# Substitutions in an antibody Fv modelled against Sb8

The binder covered a surface of Sb8 formed by helices and neighbouring loops, where hydrophobic side chains lay among acidic and basic ones. All structures and binding outcomes described here were computed, and none was measured.

Target sequence: MPFPTLELLRQQCRIDSDNHTEDDLLDNYARAAIKRVENYLNRRLYEQAVPEGDPDGLLATDDVTLAIMLAVGYWYENREAQTLPTGFKALLEPYRFIPL

Starting design: VH: EVQLVQSGAEVKKPGESLKISCKGSGYSFTDYSIGWVRQMPGKGLEWMGMIKPAKSSTYYSEKFKVQVTISADKSISTAYLQWSSLKASDTAMYYCARINYLTGYYYQYWGQGTLVTVSS VL: DIVMTQTPLSLSVTPGQPASISCRSSQSLLDNVGYIELHWYLQKPGQSPQLLIYEASIRASGVPDRFSGSGSGTDFTLKISRVEAEDVGVYYCMQAVELPYTFGQGTKVEIK

Residues were numbered sequentially along each chain. Initially, CDR-H3 rested against target F3, D27 and R31, while the other heavy-chain loops formed salt bridges to target R10 and D24. Light-chain CDR-L1 gathered around target R31, and CDR-L2 met target R44 and Y46.

## Heavy-chain L102F

The predicted outcome of heavy-chain L102F for target engagement was an improvement. In CDR-H3, leucine had touched target F3 and D27. Phenylalanine lay against target T5, L6, L9, D27 and A30, with a backbone hydrogen bond to D27, and heavy-chain T30 gained a hydrogen bond to target H20. The larger ring probably filled this mostly hydrophobic patch better, and it was kept.

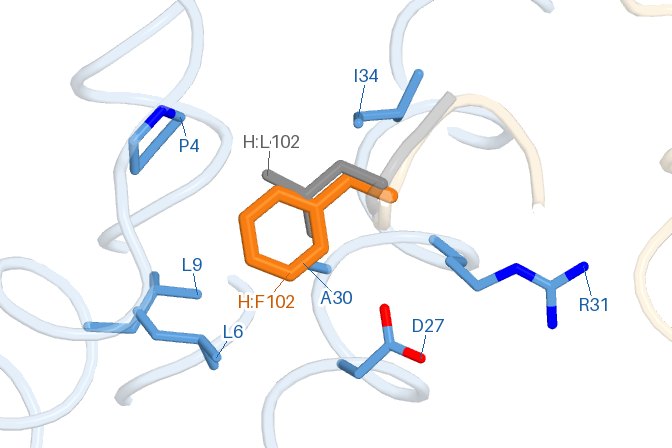
Heavy-chain L102F beside target L6, L9, D27 and A30, with the old side chain gray, the new one orange and target residues blue. These views use one predicted model apiece and draw its polar contacts as dashes; the text counts only contacts that most of the models share.

## Heavy-chain Y101L

Modelling placed heavy-chain Y101L above the best design so far. Both side chains contacted target L6 and D27, but the adjacent heavy-chain F102 gained a backbone hydrogen bond to target R31. The smaller leucine may have let CDR-H3 settle more closely, and it was carried forward.

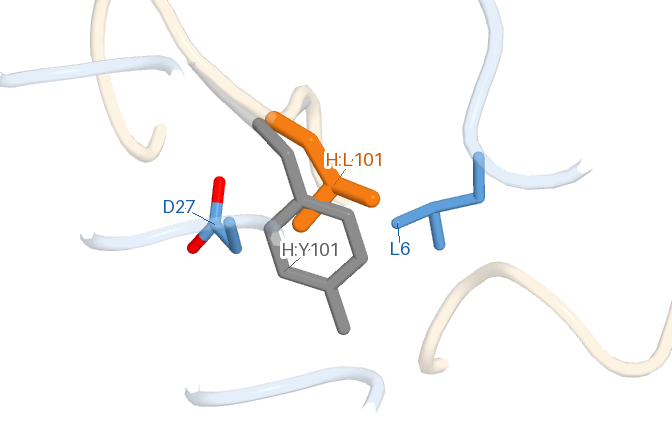
Heavy-chain Y101L with target L6 and D27.

## Heavy-chain Y105D

Heavy-chain Y105D brought a large loss of predicted binding. This CDR-H3 tyrosine had hydrogen-bonded to target D27 and leaned against D27 and R31. The mutant could not be placed reliably on the target, plausibly because aspartate removed the ring and put a negative charge near target D27.

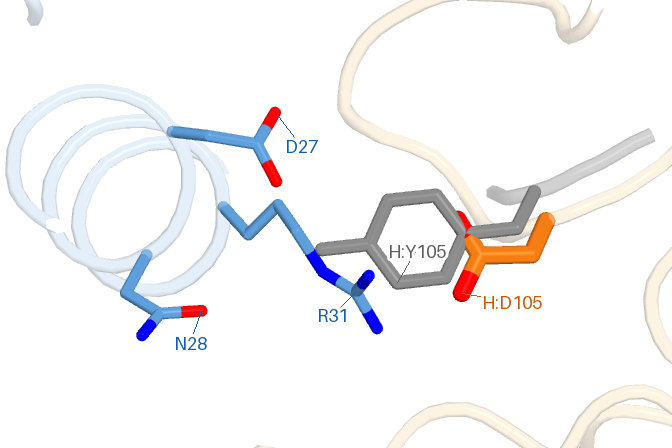
Heavy-chain Y105D with target D27, N28 and R31.

## Heavy-chain T103R

Heavy-chain T103R made for an essentially unchanged binder in the prediction. Arginine kept threonine's contact with target F3 and added a salt bridge to target E38 and a hydrogen bond to the backbone of target L45. It also pressed against target R44, whose like charge may have offset those gains. The substitution was not adopted from this mutant.

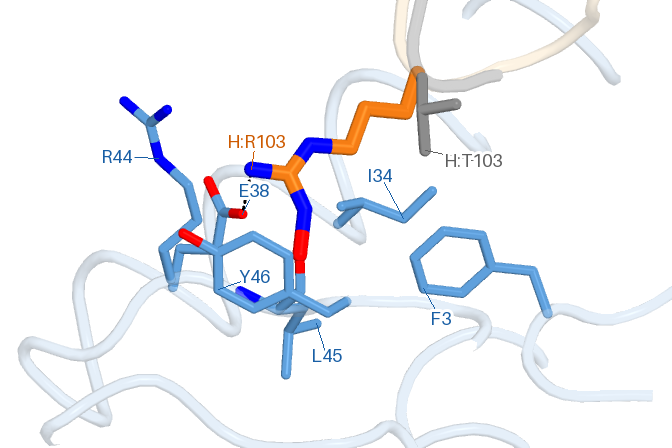
Heavy-chain T103R with target F3, E38, R44 and L45.

## Heavy-chain D31N and L101I, light-chain E37D

With heavy-chain D31N and L101I and light-chain E37D, the binder was predicted to rank far below the best design so far. Heavy-chain D31 and light-chain E37 had formed salt bridges to target R10 and R31, respectively, and heavy-chain L101 had touched target L6 and D27. No dependable complex emerged, and the effects of charge removal, altered branching and shorter reach could not be separated.

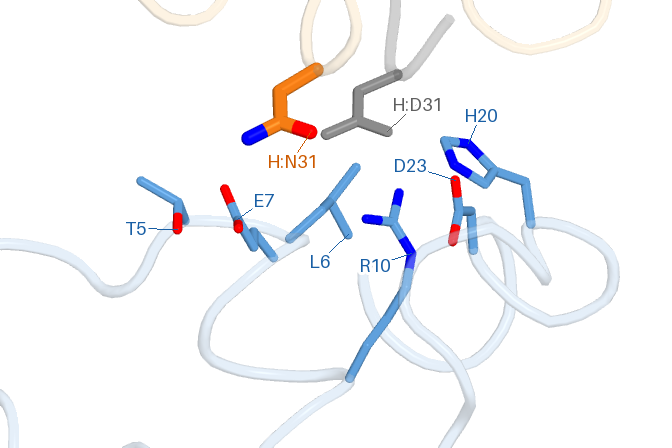
Heavy-chain D31N with target L6, R10 and D23.

## Heavy-chain A54T, light-chain Y35E

For modelled target engagement, the outcome of heavy-chain A54T with light-chain Y35E was a large loss. The alanine had touched target H20, while the tyrosine had lain along target R31 and K35 and hydrogen-bonded to the R31 backbone. The mutant's placement was uncertain. Losing the aromatic surface was a plausible cause, although neither substitution was tested alone.

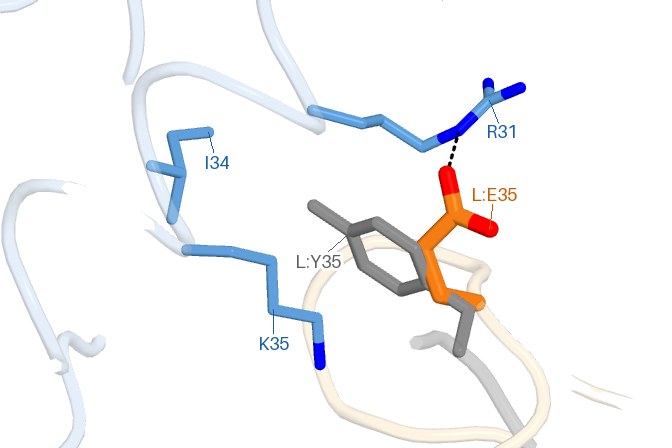
Light-chain Y35E with target R31, I34 and K35.

## Light-chain V33A

The computation put light-chain V33A far below the best design so far. In CDR-L1, valine had contacted target R31 and A32. Alanine reached only the arginine, and the binder shifted on the target, suggesting that valine's branched side chain helped seat the loop against the helix.

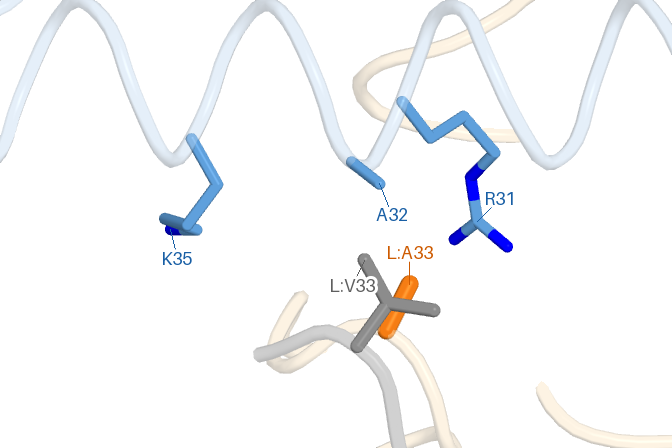
Light-chain V33A with target R31, A32 and K35.

## Heavy-chain K55S and F102N, light-chain E37D

The result of heavy-chain K55S and F102N with light-chain E37D was a loss of predicted binding. Asparagine kept the backbone hydrogen bond to target D27 but traded the ring's broad contacts for target F3 and I34. Serine lost lysine's marginal contact with target T21, while aspartate preserved the salt bridge to target R31. Vacating the hydrophobic patch seemed the likeliest cause, though it was not isolated.

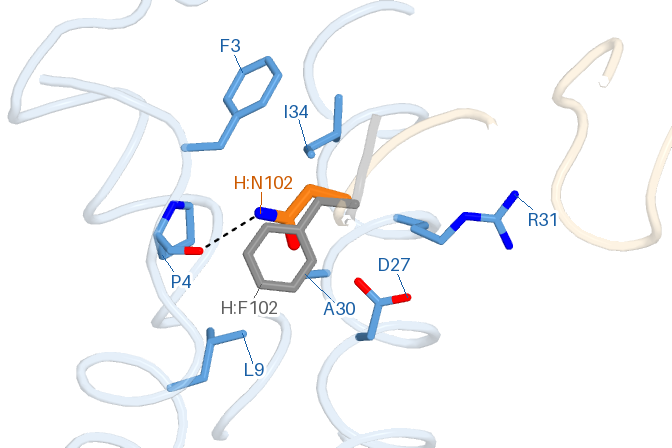
Heavy-chain F102N with target F3, L9, D27 and I34.

## Heavy-chain A54G and T103R, light-chain I58F

Heavy-chain A54G and T103R with light-chain I58F made for a better predicted binder. Glycine only grazed target H20, but neighbouring heavy-chain K55 now met that histidine and formed a salt bridge to target D24. Arginine again paired with target E38, and phenylalanine, like isoleucine, rested against target R44. Light-chain Y35 gained a hydrogen bond to the backbone of target K35. Because T103R alone had been neutral, the gain probably required at least one companion substitution. All three were kept.

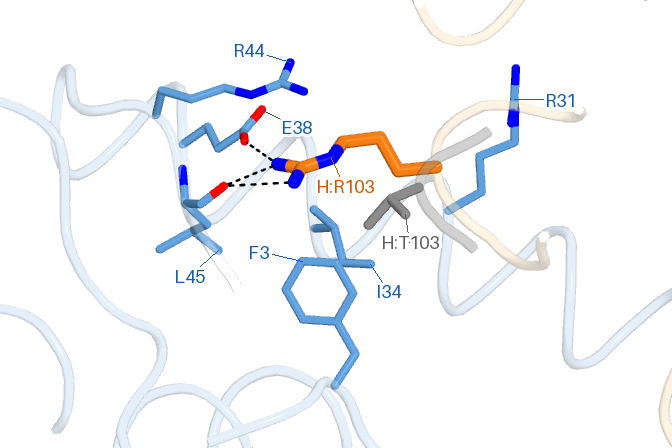
Heavy-chain T103R with target F3, R31, E38 and R44.

## Light-chain V33I, Y35G and F58W

With light-chain V33I, Y35G and F58W, the modelled binder ranked below the best design so far. Isoleucine retained target R31 but lost A32 and K35, and glycine gave up the tyrosine's hold on target R31 and K35. Tryptophan still met target R44, although light-chain E55 lost its salt bridge there. The thinner CDR-L1 contact offered a likely explanation, without singling out one substitution.

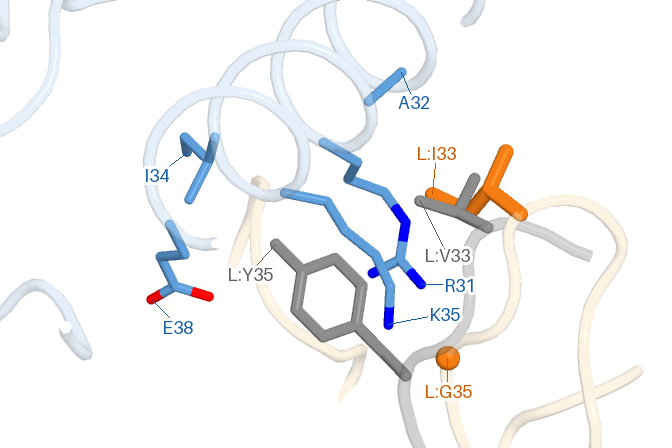
Light-chain V33I and Y35G with target R31, A32 and K35.

## Heavy-chain K55T

Heavy-chain K55T left predicted engagement about the same. Threonine maintained the CDR-H2 contact with target H20 but lost the salt bridge to target D24, while heavy-chain T30 gained a backbone hydrogen bond to the histidine. The bridge appeared either dispensable or compensated. Lysine was retained.

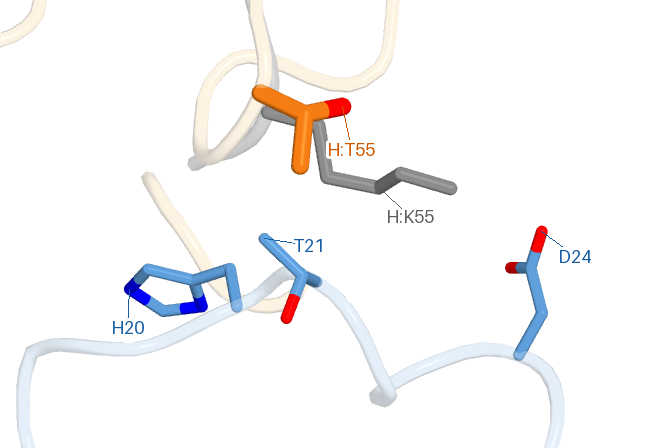
Heavy-chain K55T with target H20, T21 and D24.

## Heavy-chain S28T

Modelling placed heavy-chain S28T level with the best design so far. Neither residue at this CDR-H1 position made a lasting target contact, so the added methyl group probably mattered little. A new backbone hydrogen bond between heavy-chain T30 and target H20 brought no evident benefit, and serine stayed.

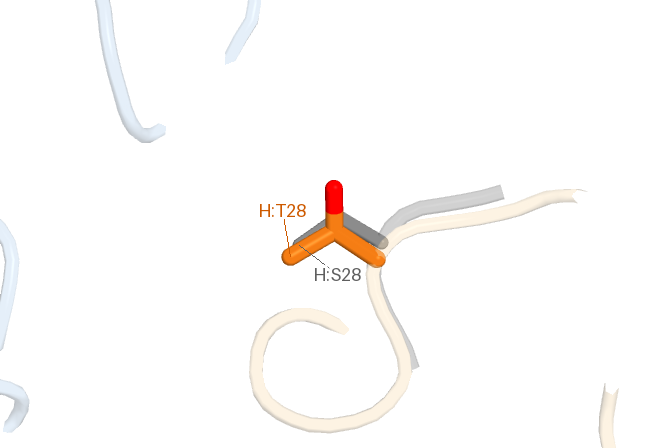
Heavy-chain S28T, with no target residue near enough to be drawn.

## Heavy-chain G104E

The outcome of heavy-chain G104E was a loss of computed binding. Glycine had brushed target R31, whereas glutamate put a negative charge near target E47. Repulsion, perhaps with reduced backbone freedom in CDR-H3, could account for the decline.

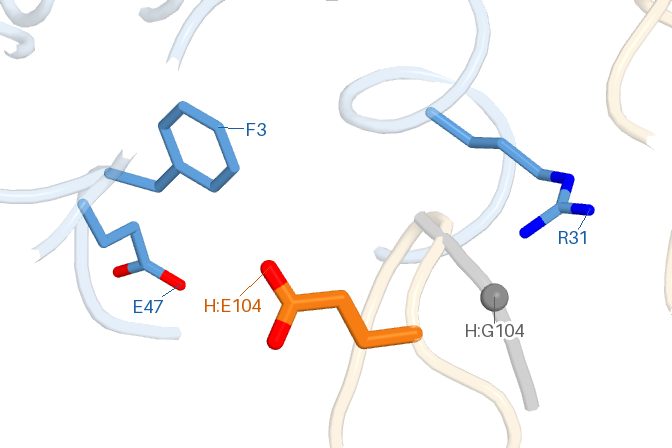
Heavy-chain G104E with target F3, R31 and E47.

## Heavy-chain Y105A

Heavy-chain Y105A made for a worse predicted binder. Alanine supplied neither the hydrogen bond to target D27 nor the ring's contact with target D27 and R31. Since an uncharged replacement also fared poorly, the earlier aspartate result probably reflected loss of the tyrosine as well as any repulsion.

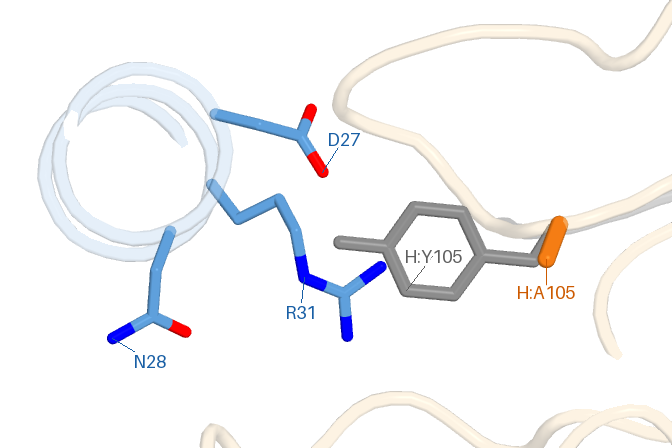
Heavy-chain Y105A with target D27, N28 and R31.

## Heavy-chain G54D, light-chain Y35A

With heavy-chain G54D and light-chain Y35A, expected binding fell far below that of the best design so far. Alanine lost the tyrosine's contacts with target R31 and K35. Aspartate lay against target H20, while heavy-chain K55 disengaged from target H20 and D24. New contacts elsewhere, including light-chain hydrogen bonds to target N28 and Q48, evidently did not compensate. Either substitution could have contributed.

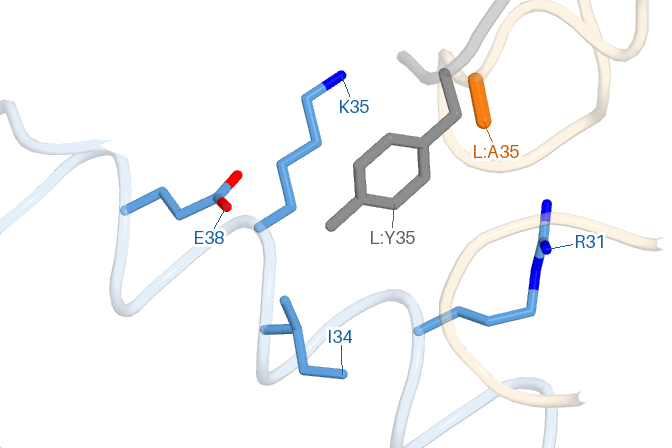
Light-chain Y35A with target R31, I34, K35 and E38.

## Light-chain E37N and R59Q

The predicted outcome of light-chain E37N with R59Q was improved engagement. Asparagine gave up the salt bridge to target R31, while glutamine in CDR-L2 reached target P51, where arginine had made no stable contact. Backbone hydrogen bonds appeared between heavy-chain R103 and target R31, and between light-chain S57 and target R44. Target R44 lost its salt bridge to light-chain E55 but also escaped the like charge of heavy-chain R103. This rearrangement may have outweighed the lost bridges, and both substitutions were kept, their separate contributions unknown.

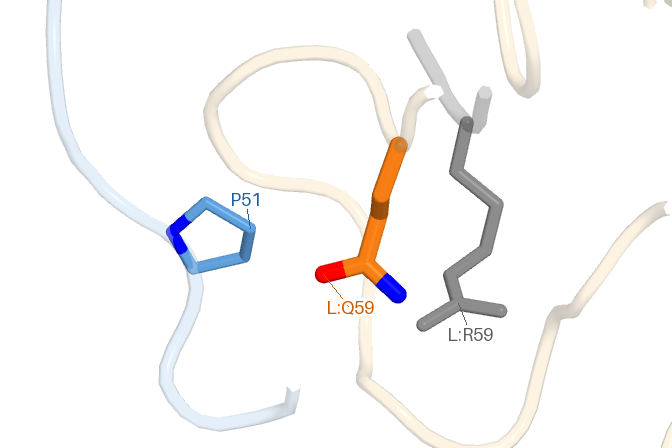
Light-chain R59Q with target P51.

## Light-chain Y54R

The computation placed light-chain Y54R far below the best design so far. At this framework position, both residues only skimmed target L45 and Y46, so direct contacts did not explain the result. The effect may have been indirect: the newly acquired backbone hydrogen bonds to target R31 and R44 disappeared, and heavy-chain F102 exchanged target T5 for I34.

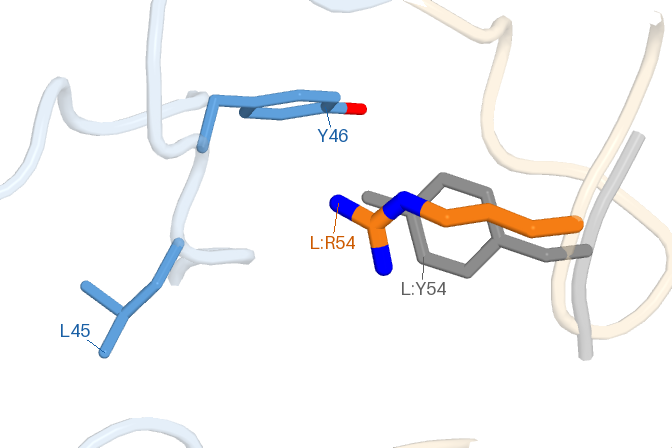
Light-chain Y54R with target L45 and Y46.

## Heavy-chain F102I and R103Y

Heavy-chain F102I with R103Y produced a large loss of predicted binding. Isoleucine kept target A30 and the backbone hydrogen bond to target D27 but no longer reached target T5, L6 or L9. Tyrosine met target F3 and I34 but could not form the salt bridge to target E38. Hydrogen bonds to target H20 and K35 also vanished elsewhere. Reduced hydrophobic coverage and lost charge pairing may both have mattered.

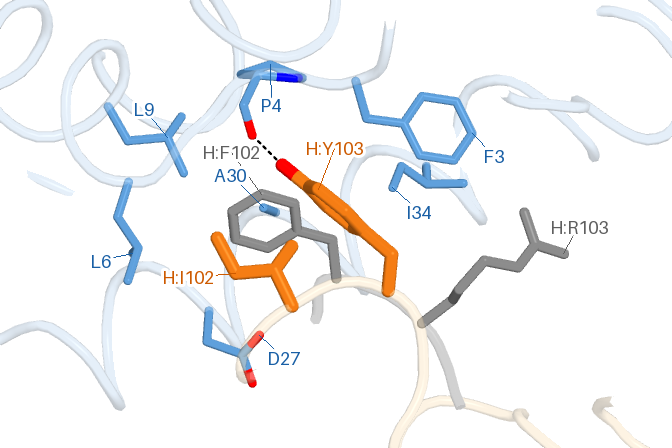
Heavy-chain F102I and R103Y with target F3, L6, L9, A30 and I34.

## Heavy-chain A54G, Y101L, L102F and T103R with light-chain E37N, I58F and R59Q

The best design overall carried these seven substitutions. It ranked far above the starting design in predicted binding, and its interface was modelled with confidence.

Final design: VH: EVQLVQSGAEVKKPGESLKISCKGSGYSFTDYSIGWVRQMPGKGLEWMGMIKPGKSSTYYSEKFKVQVTISADKSISTAYLQWSSLKASDTAMYYCARINLFRGYYYQYWGQGTLVTVSS VL: DIVMTQTPLSLSVTPGQPASISCRSSQSLLDNVGYINLHWYLQKPGQSPQLLIYEASFQASGVPDRFSGSGSGTDFTLKISRVEAEDVGVYYCMQAVELPYTFGQGTKVEIK

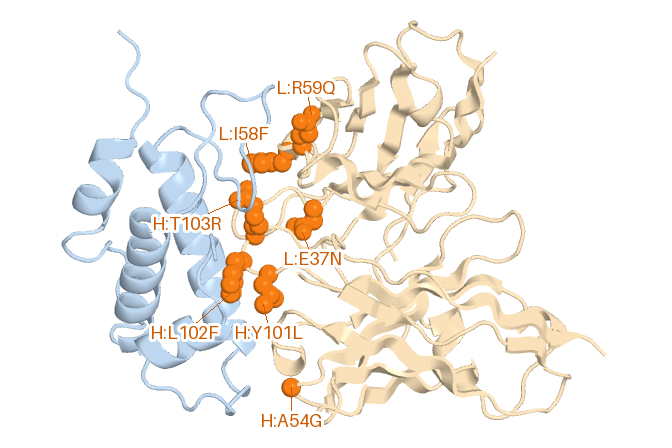
The whole final complex, with the target pale blue, the binder pale orange and side chains that differ from the start as orange spheres.

The predictions favoured an interface centred on CDR-H3. Heavy-chain position 102 did best with an aromatic ring spanning target L6, L9 and A30, beside leucine rather than tyrosine at 101. At heavy-chain 105, tyrosine offered both a hydrogen bond to target D27 and a flat surface against target R31. In the light chain, the favoured designs kept valine at 33 and tyrosine at 35 against target R31, A32 and K35, although that tyrosine was only ever replaced alongside other residues.

Salt bridges were a less dependable guide. Heavy-chain R103 paired with target E38 but gave no gain alone, and the bridges from heavy-chain K55 and light-chain E37 could be lost, the latter together with light-chain R59Q. The predictions argued against trimming the central aromatic and branched side chains, placing acidic residues at heavy-chain 104 or 105 near target E47 and D27, and replacing the light-chain framework residue Y54 with arginine.